The target is a bacterial spermidine N(1)-acetyltransferase.

Target sequence: MAYGWEGSKTRLVPLDKERHLDNALVWLNDPEVTEWVLIGDFPLTRLAEEKFFDRVMGGDEREVAFAIESLEGEHIGFSGIHRIDFRHGTAMTGTIIGSKDHWGKGLGTDAARTRAQYAFDVLGLRLLMSSVLDGNERSLRMQLAVGYVEIGRIPQRFWKRGAYRDEILTCLTREAFLRES

Starting binder: MESFKEFEKEAKEYLEEHGGEYSYWKVMMMLHKFLYKEMVEVRDDKEKMREVIEQYKELRERIREIAEELREKES

Computed backbone of the complex, before any changes:
């Protein structure tokens, strides 16, 4: 594998402001892209996003974020591992495909699977956790396809799209991931 | 830029000085941070990226072995 994190349809690469920042600003301020996530309810400034890029690019003890690129090199989204806890071997995870032309083609699933490989193989974690707002069918399907399982719901935890929405909690163990591959 | 060999030297010294399970987790946090910085440095070079990943995996194993050895000496 060329970068060690190349999937069948996507490649995870380190953040690069020149390649990835402008798209982040476009996508994370686009209400269609952020329809079912908490990011994007308020305008995201260039300064705020630059600070995030600088922090992650300089290395962070508890967070990794990758840009998702097609195998041809087109920037299509982001995938991340946050709240990393080496003592317990756990982290939270998330994936967003910002390029609408690439929706519905399995790219998010491929990127999330590739990120799981990084988390388990490179970081040595044992349990990944994630959440999905109820109504975000695309994200839930993606997580299930990777091997995440629903473990519970927090009723009406978040306000989004004019209503309080359940938070669907999911997880993926290293053992389950290895059985699915 | 720091090399994986320099990181290993500092990690070993830290583990010998402080010992314990907590020191190992701290080293793992620093190693993860170090890895990402190295990936940023070589992000446009496919072969160098592969080399960074392999060096990281080897170093992670050596650090684990060092920590195990030190724990056995304490018992």
């Amino acid at each position: 594998m060329a970068y060690g994190w190349e999937g069948s349809k996507t490649r995870l690469v380190p953040l690069d402001k020149e390649r990835h920042l402008d798209n982040a600003l476009v996508w994370l301020n686009d209400p269609e892209v952020t329809e079912w996530v908490l990011i994007g309810d308020f305008p995201l400034t260039r300064l705020a996003e630059e600070k995030f890029f600088d922090r992650v690019m300089g290395g962070d003890e508890r967070e990794v974020a990758f840009a998702i690129e097609s195998l041809e090199g087109e920037h299509i989204g982001f995938s991340g591992i946050h709240r990393i806890d080496f003592r317990h071997g756990t982290a939270m995870t998330g994936t967003i495909i910002g390029s609408k032309d690439h929706w519905g083609k399995g790219l998010g699933t491929d990127a999330a699977r590739t990120r799981a490989q990084y988390a388990f193989d490179v970081l040595g974690l044992r349990l990944l956790m994630s959440s999905v707002l109820d109504g975000n069918e695309r994200s839930l399907r993606m997580q299930l396809a990777v091997g995440y399982v629903e473990i519970g719901r927090i009723p009406q935890r978040f306000w989004k799209r004019g209503a309080y929405r359940d938070e669907i909690l999911t997880c993926l163990t290293r053992e389950a991931f290895l059985r699915e591959s | 830029m720091e090399s994986f060999k320099e990181f290993e030297k500092e990690a070993k010294e830290y583990l010998e000085e402080h010992g314990g399970e907590y020191s190992y987790w701290k080293v793992m946090m620093m190693l993860h941070k170090f890895l990402y910085k190295e990936m940023v440095e070589v992000r446009d070079d496919k072969e160098k990226m592969r080399e960074v990943i392999e060096q990281y995996k080897e170093l992670r194993e050596r650090i684990r072995e060092i920590a195990e050895e030190l724990r056995e000496k304490e018992s």

The structures and binding effects described here may be plausible, but all are computed and none is measured.

## Step 1: Positions 32 and 57

What do H32->N and K57->R do to the starting binder?

The design ranks better, and both edits carry forward. On the binder's second helix, H32 hydrogen-bonds to the backbone of target D60 and lies against target E61, V64, F86 and L123. The smaller N32 keeps only F86 as a packing partner, but its amide bonds to the backbone of both D60 and E61, which may suit this target loop. On the third helix, R57 gives up lysine's salt bridge to target D121 and only grazes the surface. Neither edit can be credited alone.

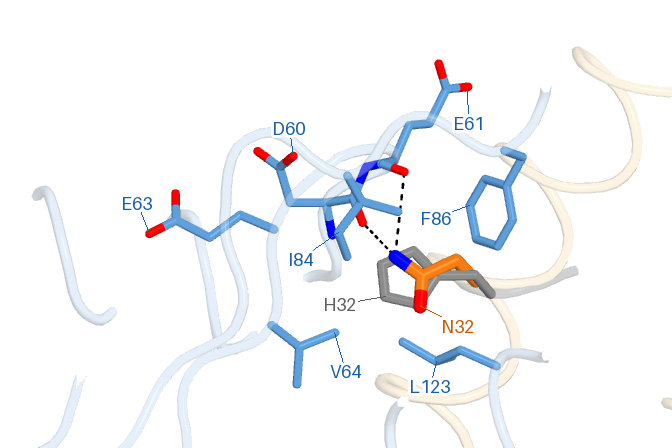
H32->N near target D60, E61 and F86, with the old side chain gray, the new one orange and target residues blue. Dashes in these pictures mark polar contacts in a single prediction; a bond that most other predictions lack is treated as absent in the text.

## Step 2: Positions 36 and 46

How does the best design so far respond to Y36->I and K46->W?

It ranks far worse, with no reliable placement on the target. Y36, on the second helix, normally nestles among target P14, V56, M57, V64 and F66 and bonds to the backbone of target L15 and A65. Isoleucine lacks both the ring and the hydroxyl, a likely cause. However, the third-helix edit also removes K46's salt bridge to target E6.

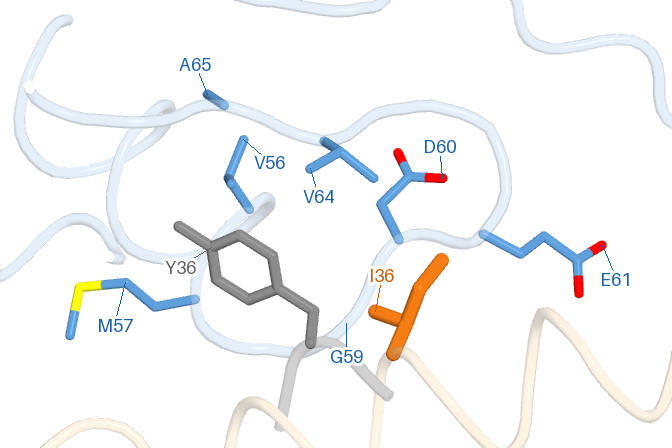
Y36->I beside target V56, M57, V64 and A65.

## Step 3: Positions 43 and 56

What follows from R43->A with Y56->F?

The modelled interface improves, making this the best design so far. In the binder's loop, R43 pairs with target D16 but also sits near the like-charged target R19. A43 sheds both interactions, and its backbone bonds to that of target Y3, while binder K46 and M49 settle against Y3 too. On the third helix, F56 trades a hydrogen bond to target V122 for added nonpolar contact with target L123. Either edit could be responsible.

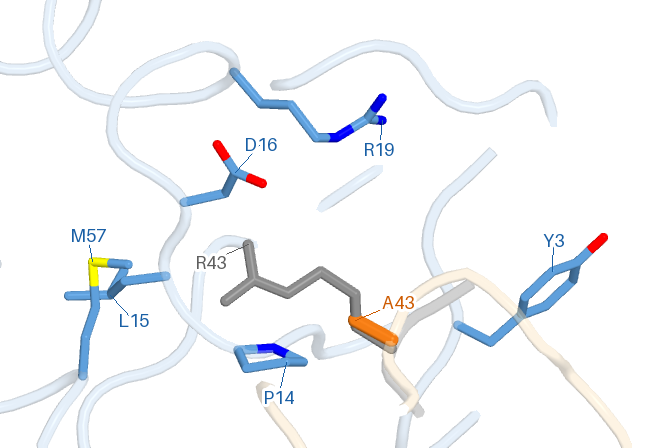
R43->A among target Y3, P14, D16 and R19.

## Step 4: Positions 29 and 51

Where do M29->L and E51->Q leave the design?

It ranks about the same, and neither edit is kept. On the second helix, leucine covers target E61, R62 and F86 just as methionine does, as might be expected of similarly sized nonpolar side chains. Position 51, on the third helix, has no lasting target contact in either form.

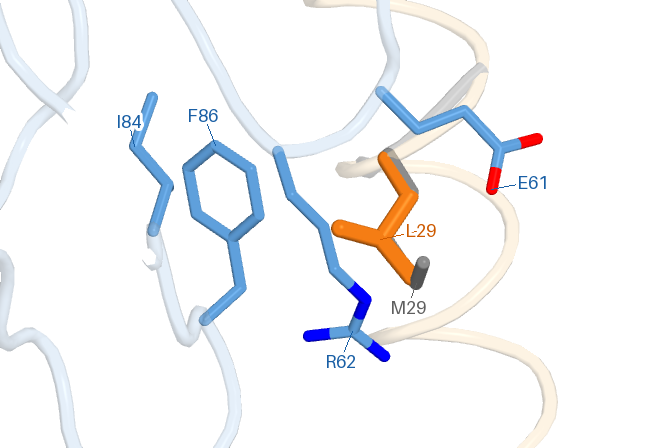
M29->L against target E61, R62 and F86.

## Step 5: Positions 43 and 56

What happens with A43->H and F56->Y?

This version ranks worse, so A43 and F56 stay. H43 rests on target P14, but the loop's backbone bond to target Y3 disappears, perhaps because a larger side chain prevents a close approach. Y56 regains its hydrogen bond to target V122 and loses target L123. Much of step 3 is thus undone, again without separating the two positions.

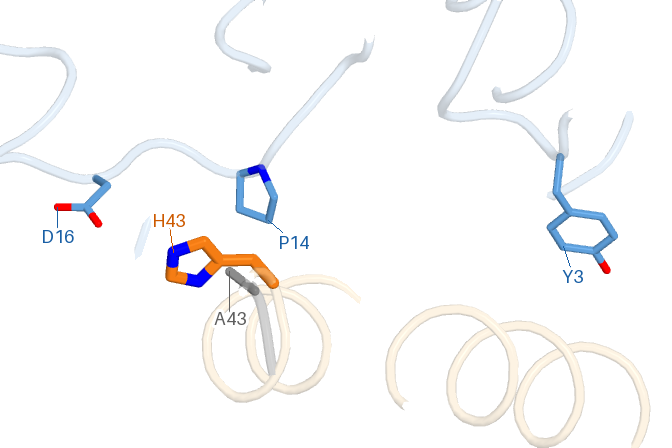
A43->H near target Y3, P14 and D16.

## Step 6: Positions 18 and 29

How do H18->N and M29->L fare together?

The ranking hardly moves, and the best design so far stands. Neither histidine nor asparagine at position 18, on the first helix, engages the target steadily. L29 again preserves methionine's contacts with target E61, R62 and F86, suggesting that the two are interchangeable here.

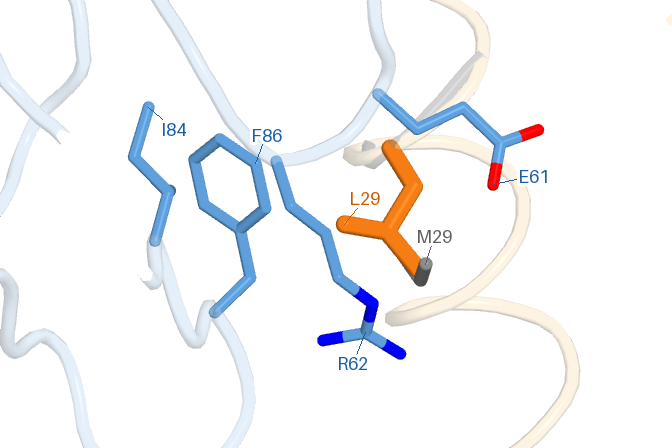
M29->L beside target E61, R62, I84 and F86.

## Step 7: Positions 25 and 46

What is the effect of W25->E and K46->D?

The modelled interface deteriorates. W25, on the second helix, spreads its ring over target F86 and R87, whereas glutamate loses F86 and brings negative charge near target D85. D46 leaves target Y3 for a salt bridge with target R11, and binder A43 loses its backbone bond to Y3. Either site could account for the decline.

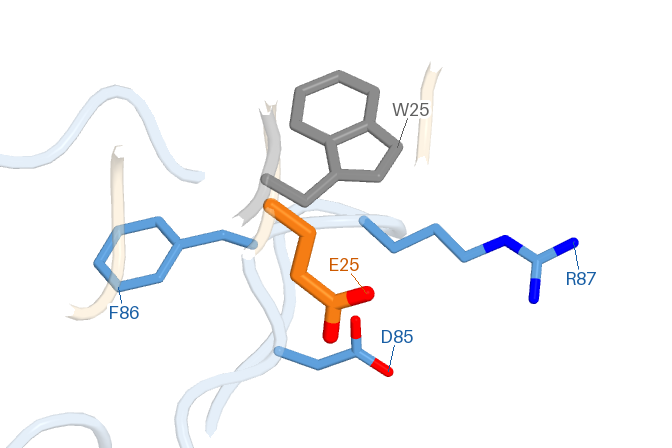
W25->E near target D85, F86 and R87.

## Step 8: Positions 46 and 53

What comes of K46->G and I53->Y, both on the third helix?

The pair ranks worse. Glycine has no side chain to lay against target Y3, and binder A43 and M49 lose their hold on that residue too. Y53 keeps isoleucine's contacts with target W5 and V122 and adds target Y118. The flexible glycine may loosen the helix, or the bulky tyrosine may displace it.

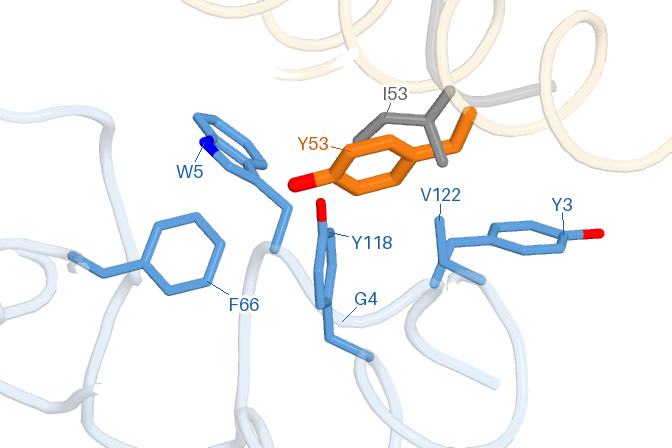
I53->Y among target W5, Y118 and V122.

## Step 9: Positions 20, 37 and 46

How does the design take G20->R, K37->Q and K46->D?

It ranks worse than the best design so far. R20, in a binder loop, finds no steady partner. Q37, on the second helix, stays against target G58 and adds a hydrogen bond to its backbone. D46 again swaps target Y3 for target R11 as binder A43's backbone bond vanishes. The echo of step 7 casts suspicion on D46.

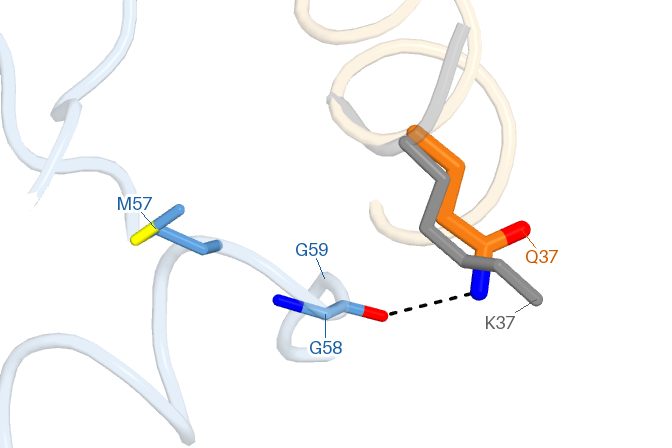
K37->Q beside target M57, G58 and G59.

## Step 10: Positions 22 and 32

What do Y22->D and N32->L change?

The ranking stays roughly level, and neither is adopted. Early in the second helix, D22 gives up tyrosine's contact with target R87. L32 cannot make asparagine's hydrogen bonds, but it fits against target E61, R62, V64, I84, F86 and L123. This site offers both backbone polar groups and nonpolar side chains, so packing may compensate for the lost bonds.

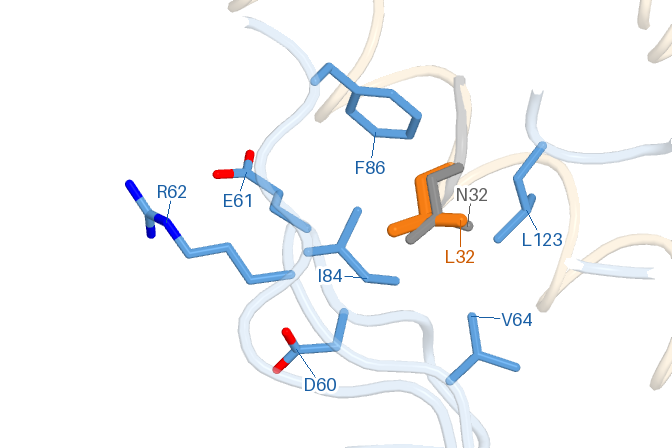
N32->L among target D60, E61, V64, I84, F86 and L123.

## Step 11: Positions 22, 25 and 46

What results from combining Y22->M, W25->E and K46->D?

Together they rank worse. M22 only brushes target R87. E25 keeps contact with target F86 and R87 and pairs with target R62, though it lies near the negative target D85. D46 meets target W5 and R11, while binder A43 once more loses its bond to target Y3. The new salt bridges apparently cannot offset the losses.

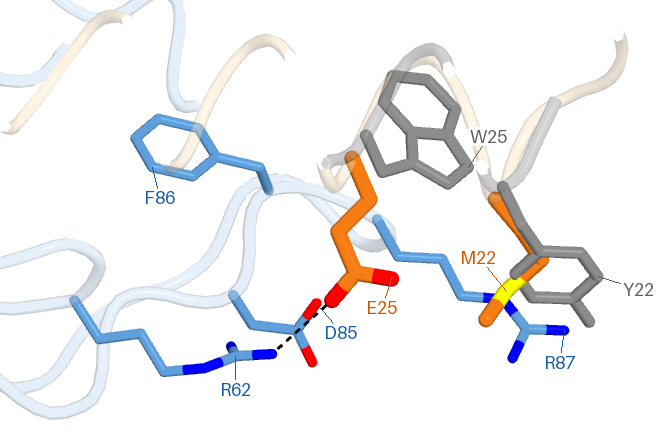
W25->E and Y22->M near target R62, D85, F86 and R87.

## Step 12: Positions 33 and 53

How do K33->N and I53->A play out?

The design ranks far worse, and its bound arrangement becomes uncertain. K33, on the second helix, normally stretches along target G59, D60 and E61, while I53 covers the nonpolar target W5 and V122. Shortening both plausibly removes support from two helices at once, though their shares cannot be separated.

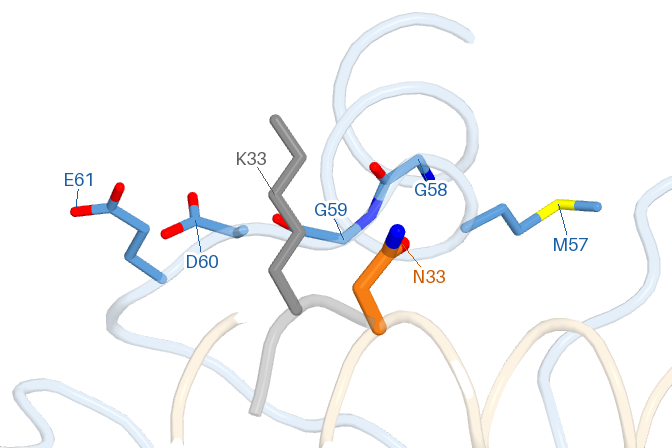
K33->N beside target G59, D60 and E61.

## Step 13: Positions 22, 29 and 35

What happens when the second helix receives Y22->M, M29->A and L35->A?

The result ranks better and becomes the best design so far. M22 makes only glancing contact with target R87. A29 keeps target E61 and F86 but releases R62, and A35 no longer reaches target Y118. Binder Y36 gains target G59, yet these mostly reduced contacts do not explain the improvement. Alanine favors helices, and smaller side chains might let this one seat more comfortably.

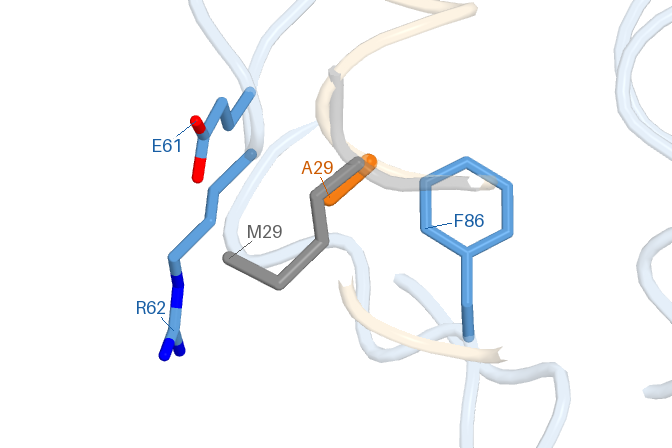
M29->A near target E61, R62 and F86.

## Step 14: Positions 20 and 46

Where do G20->R and K46->D take this design?

The modelled interface deteriorates sharply. R20 still has no stable target contact. D46 turns from target Y3 to target R11, binder A43 loses its backbone bond, and binder M39 leaves target F66. Although D46 is never tested alone, every variant carrying it ranks worse, suggesting that its salt bridge draws the binder away from a better fit.

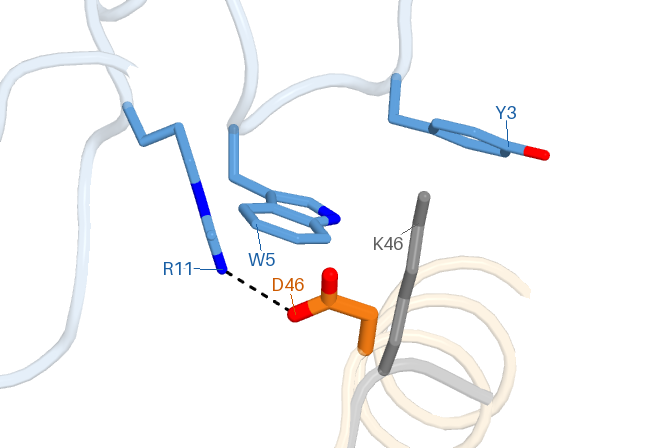
K46->D among target Y3, W5 and R11.

## Step 15: Positions 29, 57 and 60

What is the outcome of A29->V, R57->L and R60->Y?

This combination ranks far worse and yields no trustworthy model of the complex. R60, on the third helix, normally bonds to the backbone of target D121 and V122, with binder R57 resting on V122. Arginine suits the exposed carbonyls at the end of a target helix, and tyrosine is unlikely to bridge them similarly. Valine, a poorer helix former than alanine, may also contribute.

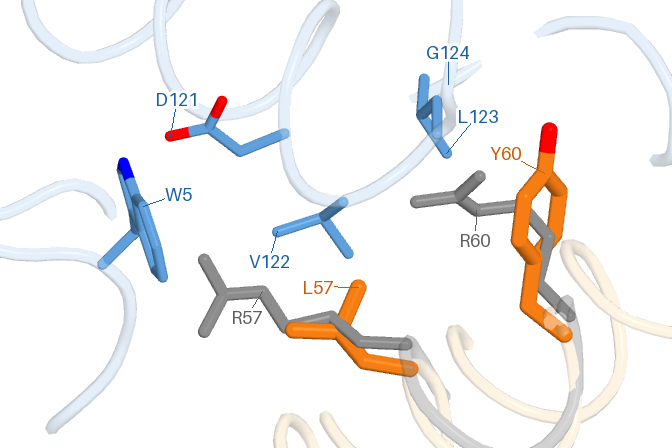
R60->Y and R57->L laid onto the earlier design's pose, near target D121, V122, L123 and G124.

## Step 16: Positions 29 and 37

How do A29->L and K37->Q compare with the best design so far?

They rank about equally with it and are not kept. L29 adds contact with target R62, and Q37 adds a hydrogen bond to the backbone of target G58, while binder Y36 loses target F66. The added contacts bring no net gain, and position 29 does not appear to require alanine.

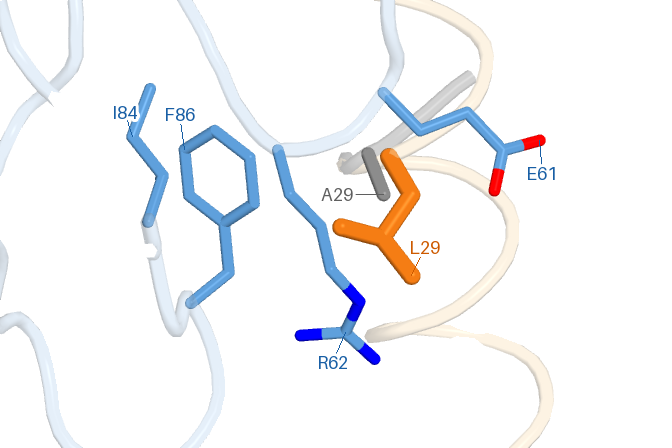
A29->L against target E61, R62 and F86.

## Step 17: Positions 25, 57 and 60

What do the aromatic edits W25->Y, R57->F and R60->F bring?

The modelled interface deteriorates greatly. Y25 retains tryptophan's partners, target F86 and R87. F57 shifts from target V122 to D121, and F60 lies against target F86 and L123 without arginine's backbone bonds. Binder I53 also loses target V122. Together with step 15, this points to the arginines, especially R60, though the two are only ever removed together.

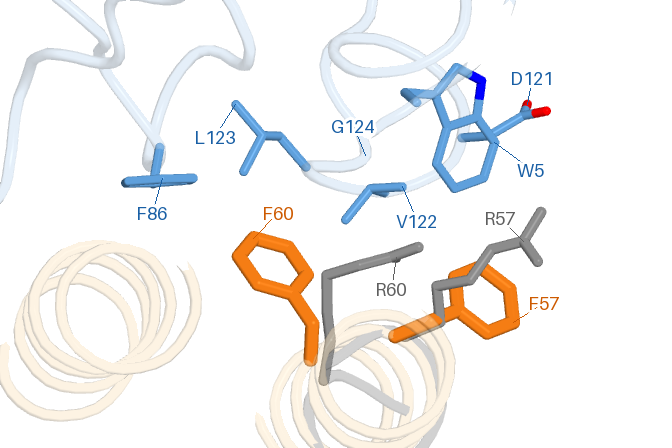
R60->F and R57->F near target F86, D121, V122 and L123.

## Step 18: Positions 25 and 29

How does W25->E fare alongside A29->L?

The ranking is essentially unchanged, and neither edit carries forward. E25 loses target F86 and approaches the like-charged target D85, but it forms a salt bridge with target R62, which L29 also touches. Binder K26 loses its pairing with target E61. The tolerance of E25 here suggests that D46 is the larger liability in steps 7 and 11.

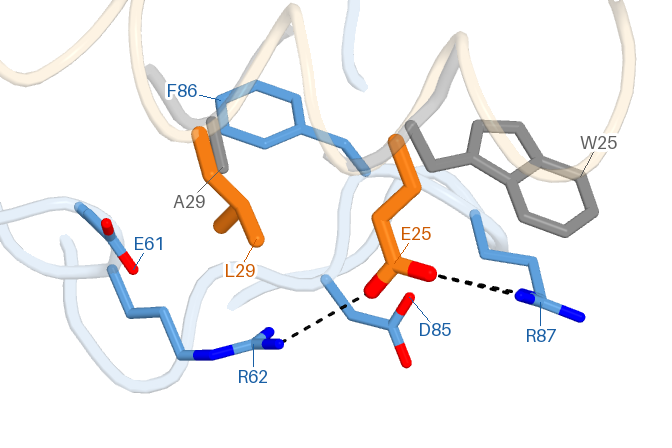
W25->E and A29->L beside target E61, R62, D85, F86 and R87.

## What the predictions favor

The best design overall comes from step 13 and ranks far better than the start, with a confidently predicted interface. It carries Y22->M, M29->A, H32->N, L35->A, R43->A, Y56->F and K57->R.

Final binder: MESFKEFEKEAKEYLEEHGGEMSYWKVMAMLNKFAYKEMVEVADDKEKMREVIEQFRELRERIREIAEELREKES

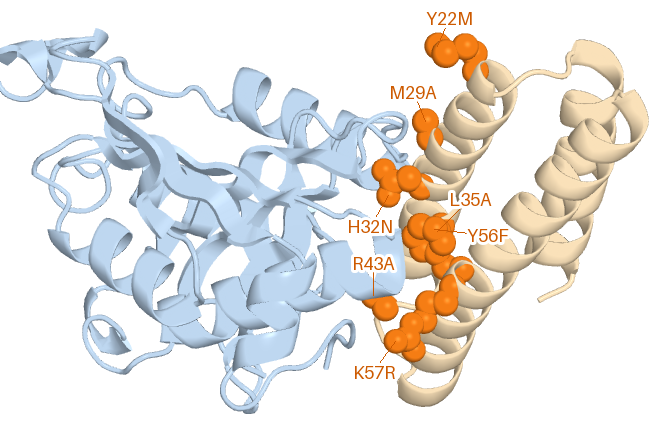
The whole final complex, with the target pale blue, the binder pale orange and side chains that differ from the start as orange spheres.

The predictions favor a binder that combines nonpolar packing with hydrogen bonds to the target's backbone, although each residue's role is inferred from grouped edits. On the second helix, that means tyrosine at 36 for its ring and hydroxyl, a long lysine at 33, and asparagine at 32, where leucine appears to be an alternative. In the loop, a small A43, followed by K46 and M49 on the third helix, holds target Y3. Further along, nonpolar I53 and F56 cover target W5, V122 and L123, while R57 and R60 meet the end of a target helix.

Binder positions 22, 25 and 37 look more forgiving, and 29 accepts alanine, leucine or methionine. The predictions disfavor designs that replace Y36, shorten K33 and I53 together, exchange both R57 and R60 for hydrophobic or aromatic residues, or put aspartate or glycine at 46. Above all at the loop, they favor keeping the backbone bond to target Y3 over gaining a salt bridge nearby.